The target was the bacterial peroxyureidoacrylate/ureidoacrylate amidohydrolase RutB.

Target sequence: MMGKVRWAINSARTALIVVDMQKVFCVEGEGLYVPETANIFENIQALSSLMRQRKMPVIYLRHVVRGDGEDTGRMLDFYPNVNELLGRDNPAVEIIDALAPRPGDIVVDKLFYSGFHNTDLDAILRMKDIDTLIVCGTVTNVCCETTIRDGAHREYKMIALSDANAAMPYPDMGFGEVSAAEVQRISLSAMAYEFAEVTDTADIMARIQLVE

Starting nanobody, numbered sequentially along the chain: QVQLVETGGGLVQPGGSLRLSCTASGFTSKYLLSNWVRQAPGKGLEWLSGINDKTGTTYYADSVKGRFTISRDNAKNTLYLQMNSLQPDDTAVYFCAKLVLDSDGDDEPDVLMIWGQGTQVTVSS

A model of the two together, with the target as the first chain:
């Protein structure tokens, strides 16, 4: 069977987390472009629309740094141009137009990969009495997975969407190249095994429509 | 305008089988997920099974896993639920419900659930 859990959806306690759907990651030609993001826009758009119709929270995460080097730490060692690419003055740090936040949506800026690390995300979720998080966005194996694992450690019921998270490939880091498809499969498997429910967007939308 | 019509309900003895059908007519909208849902007397709605209209992936509630099978025939625009090993607590009205995407020219698409009228299934000794 697929995965070990299928959480009951309580609309009063469930929020959508949209991870890093920013122009810098989603627009061809931008410096951190992830080609697989093109496959998830429609699913995220449909799901976020449904969440708003049901008055359920939609929370966007943005990876944004100061741009002056004071808040990038060790990330600069891995990405020498990170201040240029993710600096707050770069227009490409904005959420893509197709998914633009609507009035009432929440935007949380993060300096690192997890949406929980040194942010007010956990406080916001607790204040709204949320215990279940649906996670979509990019990249599956980095910011999405890190956020999912951190949420699981905080006792949230985590739901990862197999067709609304986009992975990146790995170049040969000394172990051979890894395709985006292989990364997606392994990352979703690891999450399904012991951190999250993994399902697709249409399934979760139907489940939301069937609760009162 | 879309209409969903369920057929195949009826009276069956415990341990018996039925196959429900749901035929869609009246439009060419984009279906996202096709579902079977039931409502027992005095109870709320219980989702049973779904099939992703794009990928064919199937999903089942734990209560019906191994006994019920969802399937479709795209040529006939028909959704099926094969129900085996029926028991008295399977007695309910069974609905076909289809999740559709309506991108009617707005910036933000509408996600809608379309319902059939339901068909009664009674399992009685």
């Amino acid at each position: 069977m697929m995965g070990k859990v299928r959480w009951a959806i309580n609309s009063a306690r469930t929020a959508l987390i949209v991870v890093d759907m920013q122009k810098v990651f989603c627009v061809e030609g931008e410096g951190l472009y992830v080609p697989e993001t093109a496959n998830i826009f429609e699913n995220i758009q449909a799901l976020s629309s449904l969440m708003r119709q049901r008055k359920m929270p939609v929370i966007y995460l943005r990876h944004v740094v100061r741009g002056d080097g004071e808040d990038t730490g060790r990330m600069l060692d891995f990405y020498p141009n990170v201040n240029e690419l993710l600096g707050r003055d770069n227009p490409a740090v904005e959420i893509i137009d197709a998914l633009a936040p609507r009035p009432g949506d929440i935007v949380v800026d993060k300096l690192f990969y997890s949406g929980f690390h040194n942010t007010d995300l956990d406080a916001i979720l607790r204040m709204k009495d949320i215990d279940t998080l649906i996670v979509c966005g990019t990249v599956t194996n980095v910011c999405c997975e890190t956020t999912i694992r951190d949420g699981a450690h905080r006792e949230y019921k985590m739901i990862a969407l197999s067709d609304a998270n986009a992975a990146m490939p790995y170049p040969d880091m000394g172990f051979g190249e890894v395709s985006a498809a292989e990364v997606q499969r392994i990352s979703l498997s690891a999450m399904a095994y012991e951190f999250a429910e993994v399902t697709d967007t249409a399934d979760i939308m139907a489940r939301i429509q069937l609760v009162e | 305008q879309v209409q969903l019509v369920e057929t195949g309900g009826g009276l069956v003895q415990p341990g018996g089988s039925l196959r429900l059908s749901c035929t869609a007519s009246g439009f060419t909208s984009k279906y996202l997920l096709s579902n079977w849902v039931r409502q027992a007397p005095g109870k709320g709605l219980e989702w049973l099974s779904g099939i992703n209209d794009k990928t064919g992936t199937t999903y089942y509630a734990d209560s019906v896993k191994g006994r019920f099978t969802i399937s479709r025939d795209n040529a006939k625009n028909t959704l099926y639920l094969q129900m085996n090993s029926l028991q008295p607590d399977d007695t309910a009205v069974y609905f076909c419900a289809k999740l559709v995407l309506d991108s009617d020219g707005d910036d933000e698409p509408d996600v809608l659930m379309i319902w059939g009228q339901g068909t009664q299934v009674t399992v009685s000794s």

All structures and binding outcomes described here were predicted by a model rather than measured.

## Mutant 1: Y31F, E108D, L112E

The binder replacements Y31F, E108D and L112E together ranked lower than the starting design, which remained the baseline. E108, in CDR3, had formed salt bridges with target R52 and R102. The shorter aspartate kept the R102 bridge and a hydrogen bond to target S49, but lost the R52 bridge and its packing against S49. This may have contributed, although the replacement was not isolated. Position 31 had no stable contact with either side chain, and position 112 only grazed target Q209.

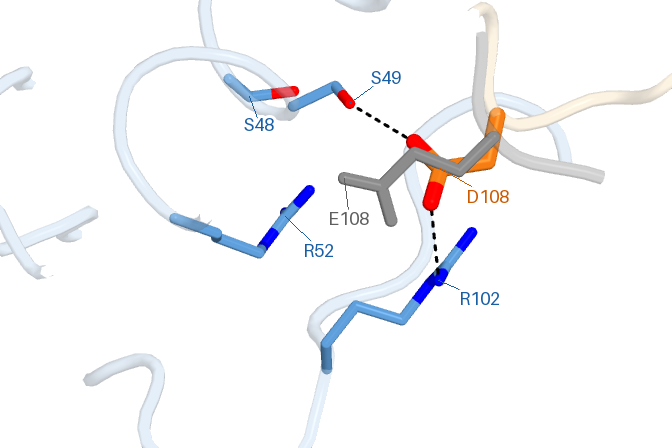
Binder E108D is shown with the old side chain in gray, the new one in orange, and target S48, S49, R52 and R102 in blue. Only one of the repeated predictions is pictured each time, with dashes for its possible hydrogen bonds; the description keeps to bonds found in a majority of the models.

## Mutant 2: L33I, T58L, M113Q

Combining L33I, T58L and M113Q was expected to reduce affinity sharply. Binder M113 had rested against target A206, Q209 and L210, whereas glutamine kept only Q209, suggesting that a polar amide suited this largely hydrophobic helical patch poorly. Binder position 33 traded target D203 for A206, and position 58 remained without a lasting contact. Elsewhere, binder L99 lost target A202, and V111 lost its backbone hydrogen bond to target Q209.

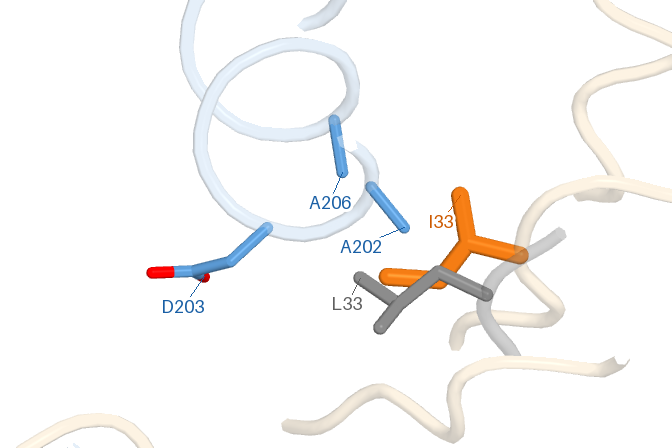
Binder L33I is shown beside target A202, D203 and A206.

## Mutant 3: T58M, D110N, M113K

With T58M, D110N and M113K, the nanobody was far less likely to bind, by the model. It could not be placed reliably, so only the old contacts offered clues. Binder T58 had no stable partner and D110 only brushed target Q53, while M113 lay against target A206, Q209 and L210. A charge on that patch was a plausible cause, though the other replacements could not be excluded.

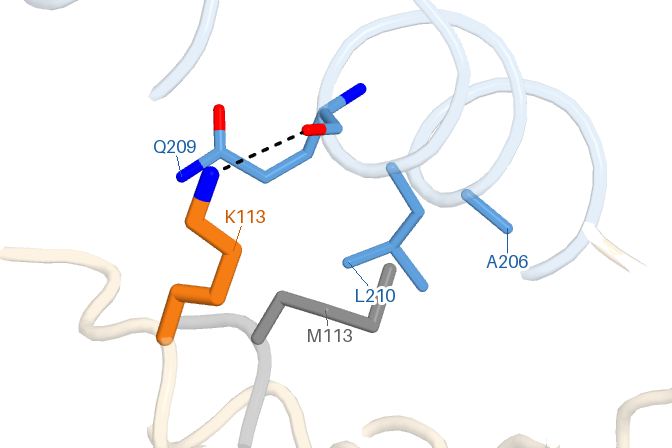
Binder M113K appears with target A206, Q209 and L210.

## Mutant 4: M113A

On its own, M113A was predicted to be deleterious. Alanine lost target A206 and hardly reached Q209 and L210. The surrounding contacts shifted: binder N35 and A97 met target L210 as W47 left it, L33 moved from target D203 to A206, and L99 lost target A202. The new contacts apparently did not make up for the long, flexible nonpolar side chain of methionine.

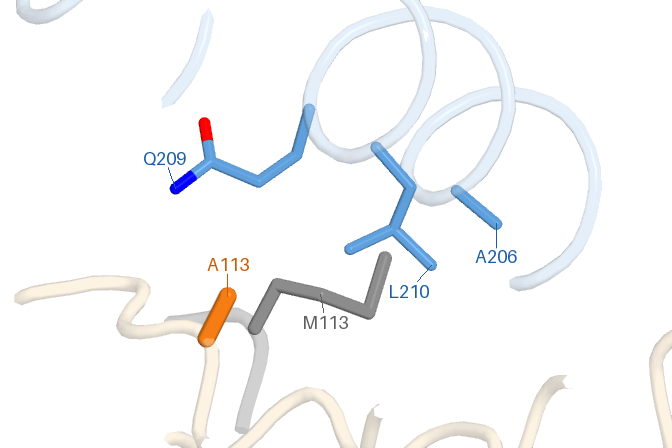
Target A206, Q209 and L210 are drawn around binder M113A.

## Mutant 5: D107N, D110T, V111M

The mutant carrying D107N, D110T and V111M ranked far lower than the baseline, and the model found no dependable binding orientation. Binder V111 had nestled among target A46, L50 and M205, between two helical segments, with its backbone hydrogen-bonded to target Q209. Methionine may have been too long for that space. Binder D107 had offered only a backbone hydrogen bond to target Q45, and D110 very little, but the three effects were not separated.

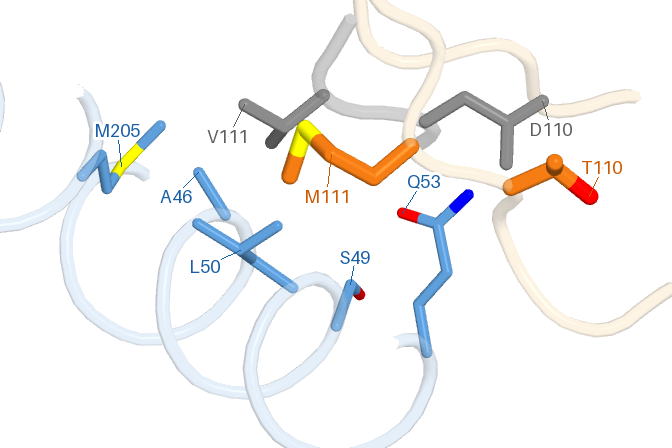
Binder V111M and D110T are shown with target A46, S49, L50, Q53 and M205.

## Mutant 6: L112P

L112P was predicted to be neutral and was not carried forward. Both leucine and proline made only glancing contact with target Q209, and binder L101 gained packing against target E42. Proline restricts the backbone and removes an amide hydrogen, so this point in CDR3 seemed to need neither that hydrogen nor the leucine side chain.

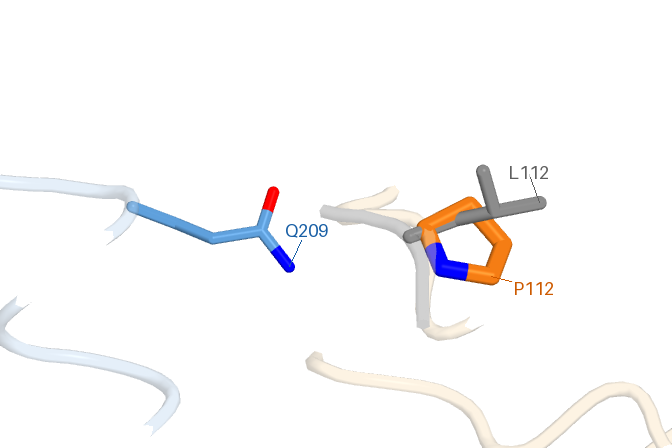
Binder L112P is shown next to target Q209.

## Mutant 7: D107A, E108Y, M113I

Together, D107A, E108Y and M113I were predicted to be strongly deleterious. Binder A107 kept the hydrogen bond to target Q45, as a backbone interaction can. Y108 lay against target R52, A100 and R102 and hydrogen-bonded to the A100 backbone, but gave up both salt bridges and the bond to target S49. I113 no longer reached target A206.

Binder L99 also lost target A202 and A206, while L33 exchanged target D203 for A206 and V111 gained a backbone hydrogen bond to target Q53. The lost charge pairing and thinner helix packing probably outweighed the gains.

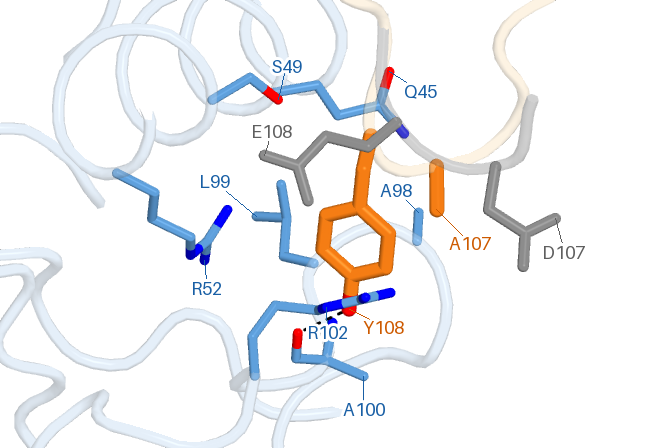
Binder E108Y and D107A appear with target residues including Q45, S49, R52, A100 and R102.

## Mutant 8: L101I

L101I ranked about level with the baseline, which was retained. In CDR3, leucine had only skimmed target A46, and isoleucine packed against it. Closer contact with one small side chain apparently added too little to matter.

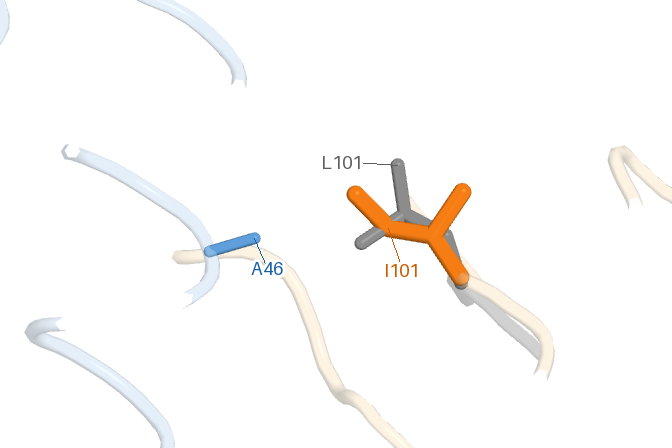
Binder L101I is drawn beside target A46.

## Mutant 9: L32F

The single CDR1 replacement L32F was expected to reduce affinity. Leucine had made marginal contact with target A202 and M205, and the larger phenylalanine pressed against A46 and M205. However, binder L99 lost target A202 and A206, and L33 shifted from target D203 to A206. The ring may have gained its own contacts by unsettling those of its neighbors.

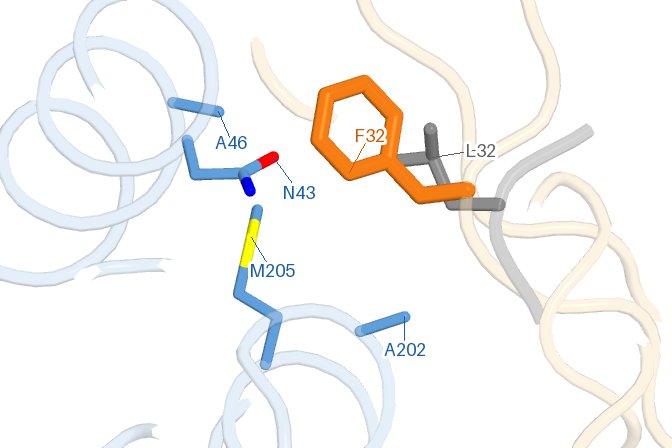
Binder L32F is shown among target N43, A46, A202 and M205.

## Mutant 10: L99Y

By the model, L99Y made binding far less likely, and no credible complex emerged. Binder L99, in CDR3, had sat against target A202, M205 and A206, along one face of a helix. Alanines let a partner approach closely, so there was probably room for leucine but not for a rigid aromatic ring.

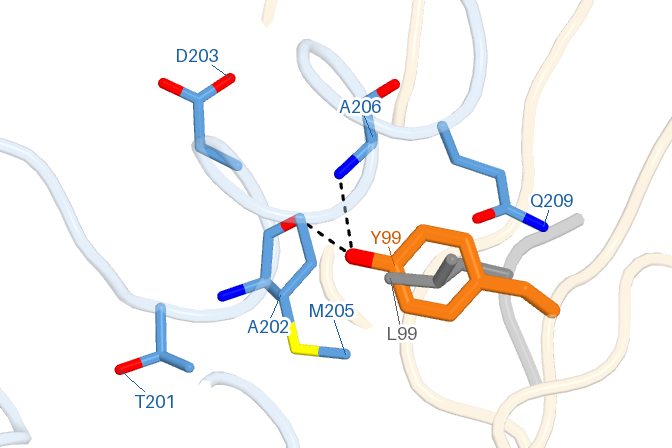
Binder L99Y appears with target residues including A202, M205, A206 and Q209.

## Mutant 11: L32W, Y59R, E108D

The combination of L32W, Y59R and E108D ranked lower than the baseline. Binder W32 spread over target E42, N43, A46 and M205. In CDR2, R59 formed a salt bridge with target D200 in place of tyrosine's hydrogen bond and packing there. D108 kept both arginine bridges this time, though it again lost packing against target S49.

Binder K54 gained a salt bridge with target E42, L101 met target A46, and L33 swapped target D203 for A206. Meanwhile, binder W47 lost target R6 and N52 lost its hydrogen bond to target D200. These mixed changes pointed to no single cause.

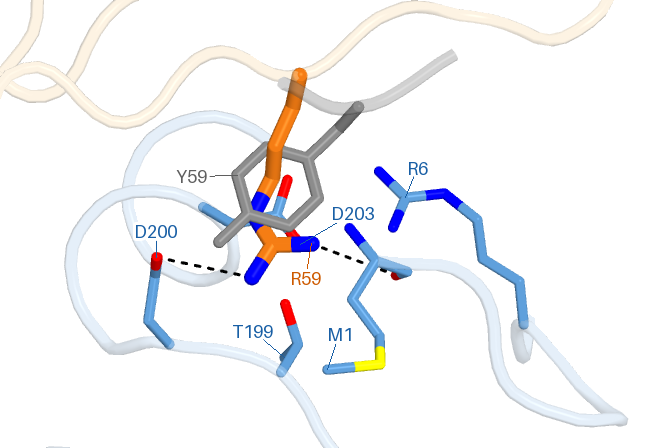
Binder Y59R is shown with target M1, R6, T199, D200 and D203.

## Mutant 12: D107T

D107T was expected to leave affinity essentially unchanged, and the baseline stayed in place. The binder's backbone hydrogen bond to target Q45 gave way to a hydrogen bond with target R102. This looked like an even exchange, and suggested that the negative charge at position 107 was dispensable.

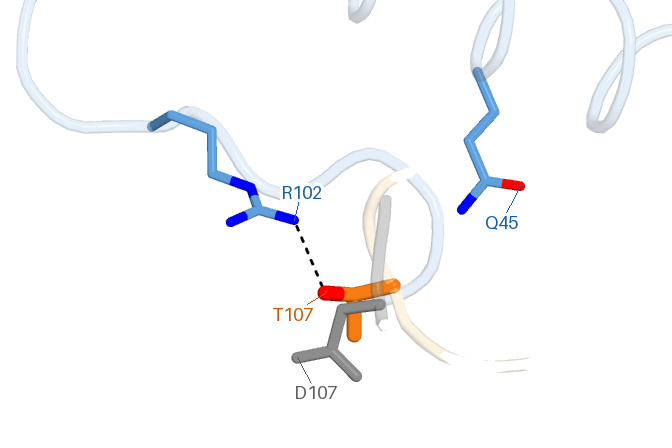
Target Q45 and R102 are drawn with binder D107T.

## Mutant 13: Y59I, L99N, V111T

A large reduction in affinity was predicted for Y59I, L99N and V111T together, with no trustworthy bound structure. Isoleucine lacked the hydroxyl that binder Y59 could offer target D200. The other two replacements put polar groups where binder L99 and V111 had met nonpolar surfaces around target M205. Since threonine is about the size of valine, polarity was a likelier problem than bulk at 111, but any of the three could have been responsible.

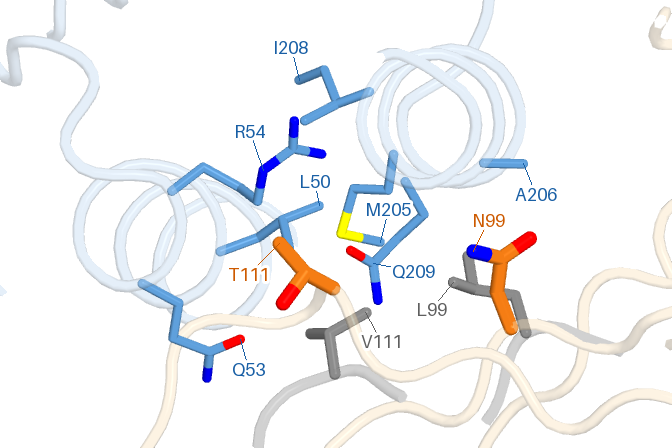
Binder V111T and L99N are laid onto the baseline pose, near target residues including L50, M205, A206 and Q209.

## Mutant 14: T57L, Y59I, L99Y

T57L, Y59I and L99Y gave a mutant that ranked far lower and had no reliable placement on the target. L99Y had done the same alone, so it could have accounted for the result. That left little to conclude about removing binder Y59 from target D200 and D203, or about replacing T57, which had only brushed target M2.

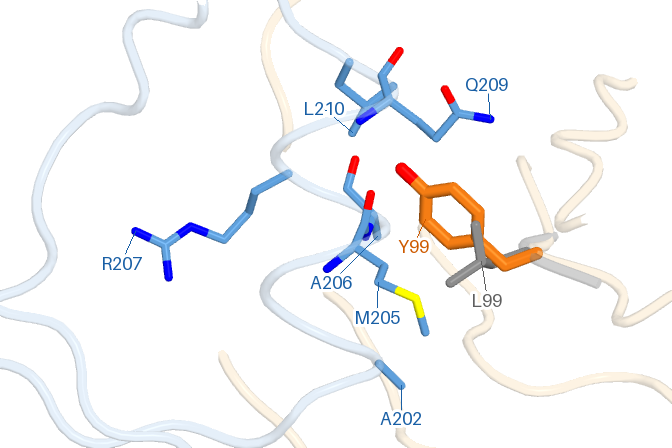
Binder L99Y is overlaid on the baseline pose with target A202, M205, A206, R207, Q209 and L210.

## Mutant 15: L99F

L99F alone was predicted to be severely deleterious, and the model again could not settle on a complex. Phenylalanine lacks tyrosine's hydroxyl, so that group was unlikely to explain the L99Y result. The shared ring more probably fitted poorly against target A202, M205 and A206, where hydrophobicity alone seemed insufficient.

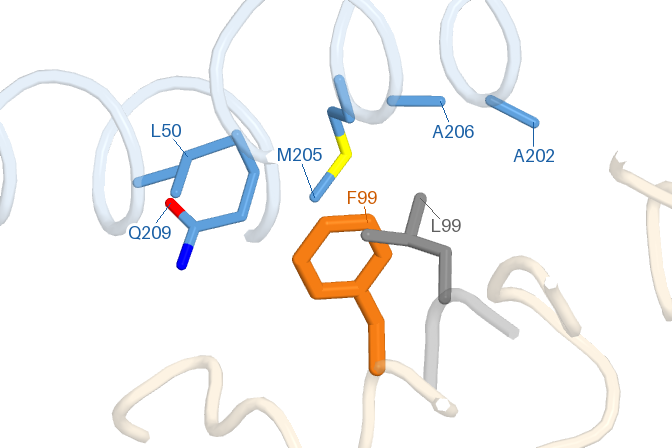
Binder L99F is shown with target L50, A202, M205, A206 and Q209.

## Mutant 16: L33S, D107T, D110L

The set L33S, D107T and D110L was expected to enhance affinity and became the new baseline. Binder L110 packed against target Q53, which aspartate had scarcely reached, and V111 gained a backbone hydrogen bond to the same residue. S33 kept target A202 but lost D203, and T107 had no persistent contact. Binder L99 also lost target A202 and A206, and V111 lost target M205.

Because D107T alone had been neutral, the closer fit around target Q53 was a reasonable explanation, but the effect of D110L was not separated from that of L33S.

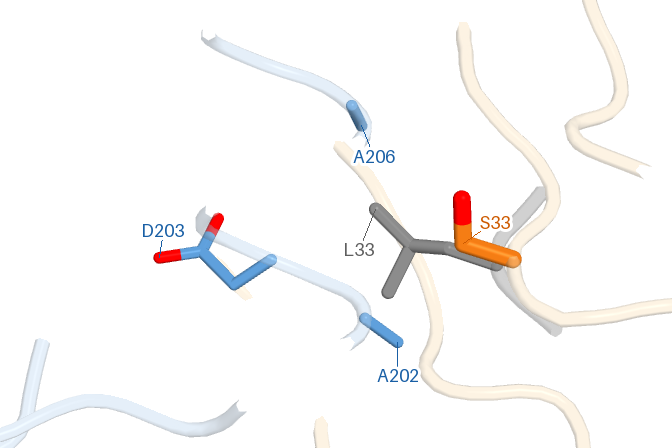
Binder L33S appears beside target A202, D203 and A206.

## Mutant 17: T57G, E108L, L110D

Applied to the new baseline, T57G, E108L and L110D made the nanobody far less likely to bind, by the model, and were discarded. No convincing pose remained. Leucine at binder 108 could not reproduce the salt bridges with target R52 and R102 or a side-chain hydrogen bond to S49. L110D removed the leucine lying against target Q53, while T57 had only grazed target D200. Since the starting design had been modelled in place with D110, the missing carboxylate at 108 was the stronger suspect.

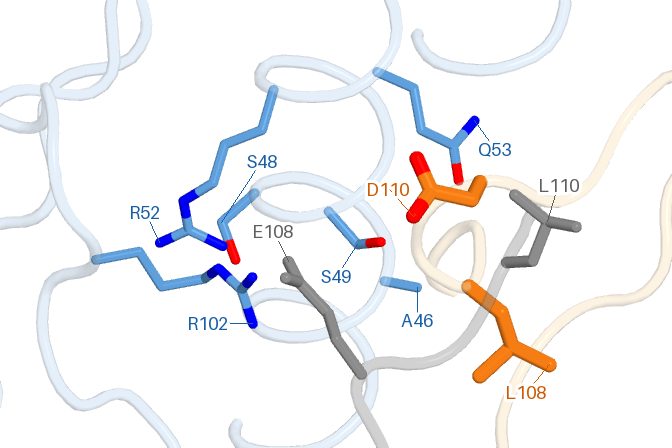
Binder E108L and L110D are laid onto the baseline pose with target residues including S49, R52, Q53 and R102.

## Mutant 18: S33M

S33M was predicted to be beneficial and was carried forward. Serine had contacted only target A202, whereas methionine extended from CDR1 across A202, D203 and A206. Binder L99 regained target A206, V111 regained target M205, and P109 added packing against target S49, although V111 lost its backbone hydrogen bond to target Q53. The long, unbranched side chain probably filled space along the helix while letting its neighbors sit closely.

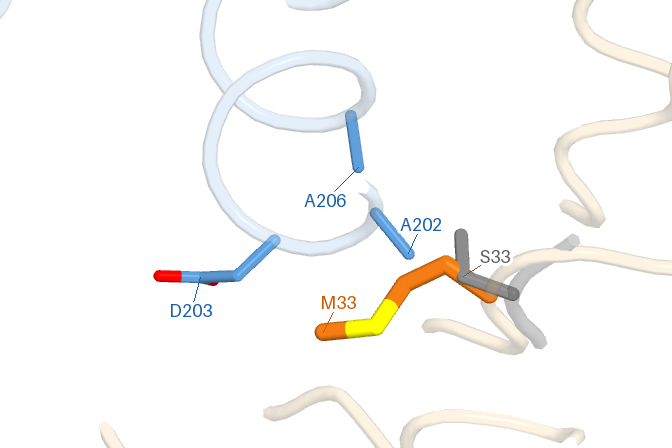
Binder S33M is shown with target A202, D203 and A206.

## The resulting design and the target's preferences

Mutant 18 was the best design overall. It differed from the start by L33M, D107T and D110L, ranked far higher, and had a confidently predicted interface.

Final sequence: QVQLVETGGGLVQPGGSLRLSCTASGFTSKYLMSNWVRQAPGKGLEWLSGINDKTGTTYYADSVKGRFTISRDNAKNTLYLQMNSLQPDDTAVYFCAKLVLDSDGDTEPLVLMIWGQGTQVTVSS

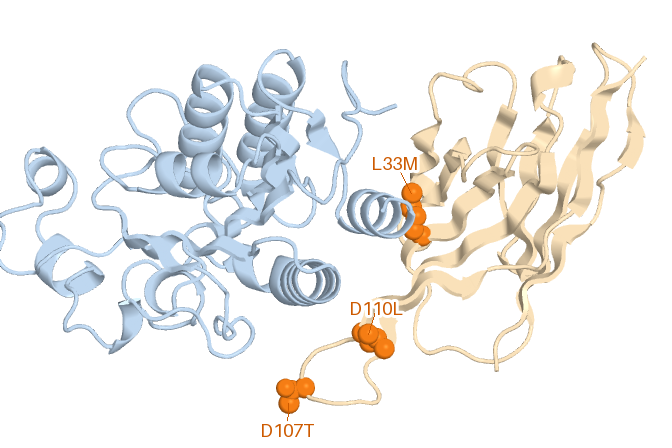
The whole final complex is shown with the target in pale blue, the binder in pale orange, and the side chains that differ from the start as orange spheres.

The predictions favored closely fitted nonpolar side chains along the target helix running from A202 to L210. Binder M33, L99, V111 and M113 covered this surface, with V111 also reaching target A46 and L50. The clearest evidence came from single replacements: methionine ranked above serine at 33 and above alanine at 113, and leucine ranked far above phenylalanine or tyrosine at 99. Support for valine at 111 came only from combined replacements. Framework residues V37, W47 and W115 also lay against target L210, but were never varied.

Around this core, the predictions favored glutamate at binder 108, paired with target R52 and R102 and hydrogen-bonded to S49, and tyrosine at 59, hydrogen-bonded to target D200. Every mutant altering either ranked lower, though always with other replacements present. Binder K30, N52 and P109 supplied untested contacts with target E42, D200 and S49, respectively. Leucine at 110 was worth keeping as part of a beneficial set, and positions 101, 107 and 112 each tolerated the single replacement tried.

The predictions argued against aromatic rings at binder 32 and especially 99, against shortening M113, and, less directly, against polar or charged groups in the nonpolar core. Added contacts did not by themselves raise predicted affinity, and the favored design kept both the helix packing and the salt bridges of E108.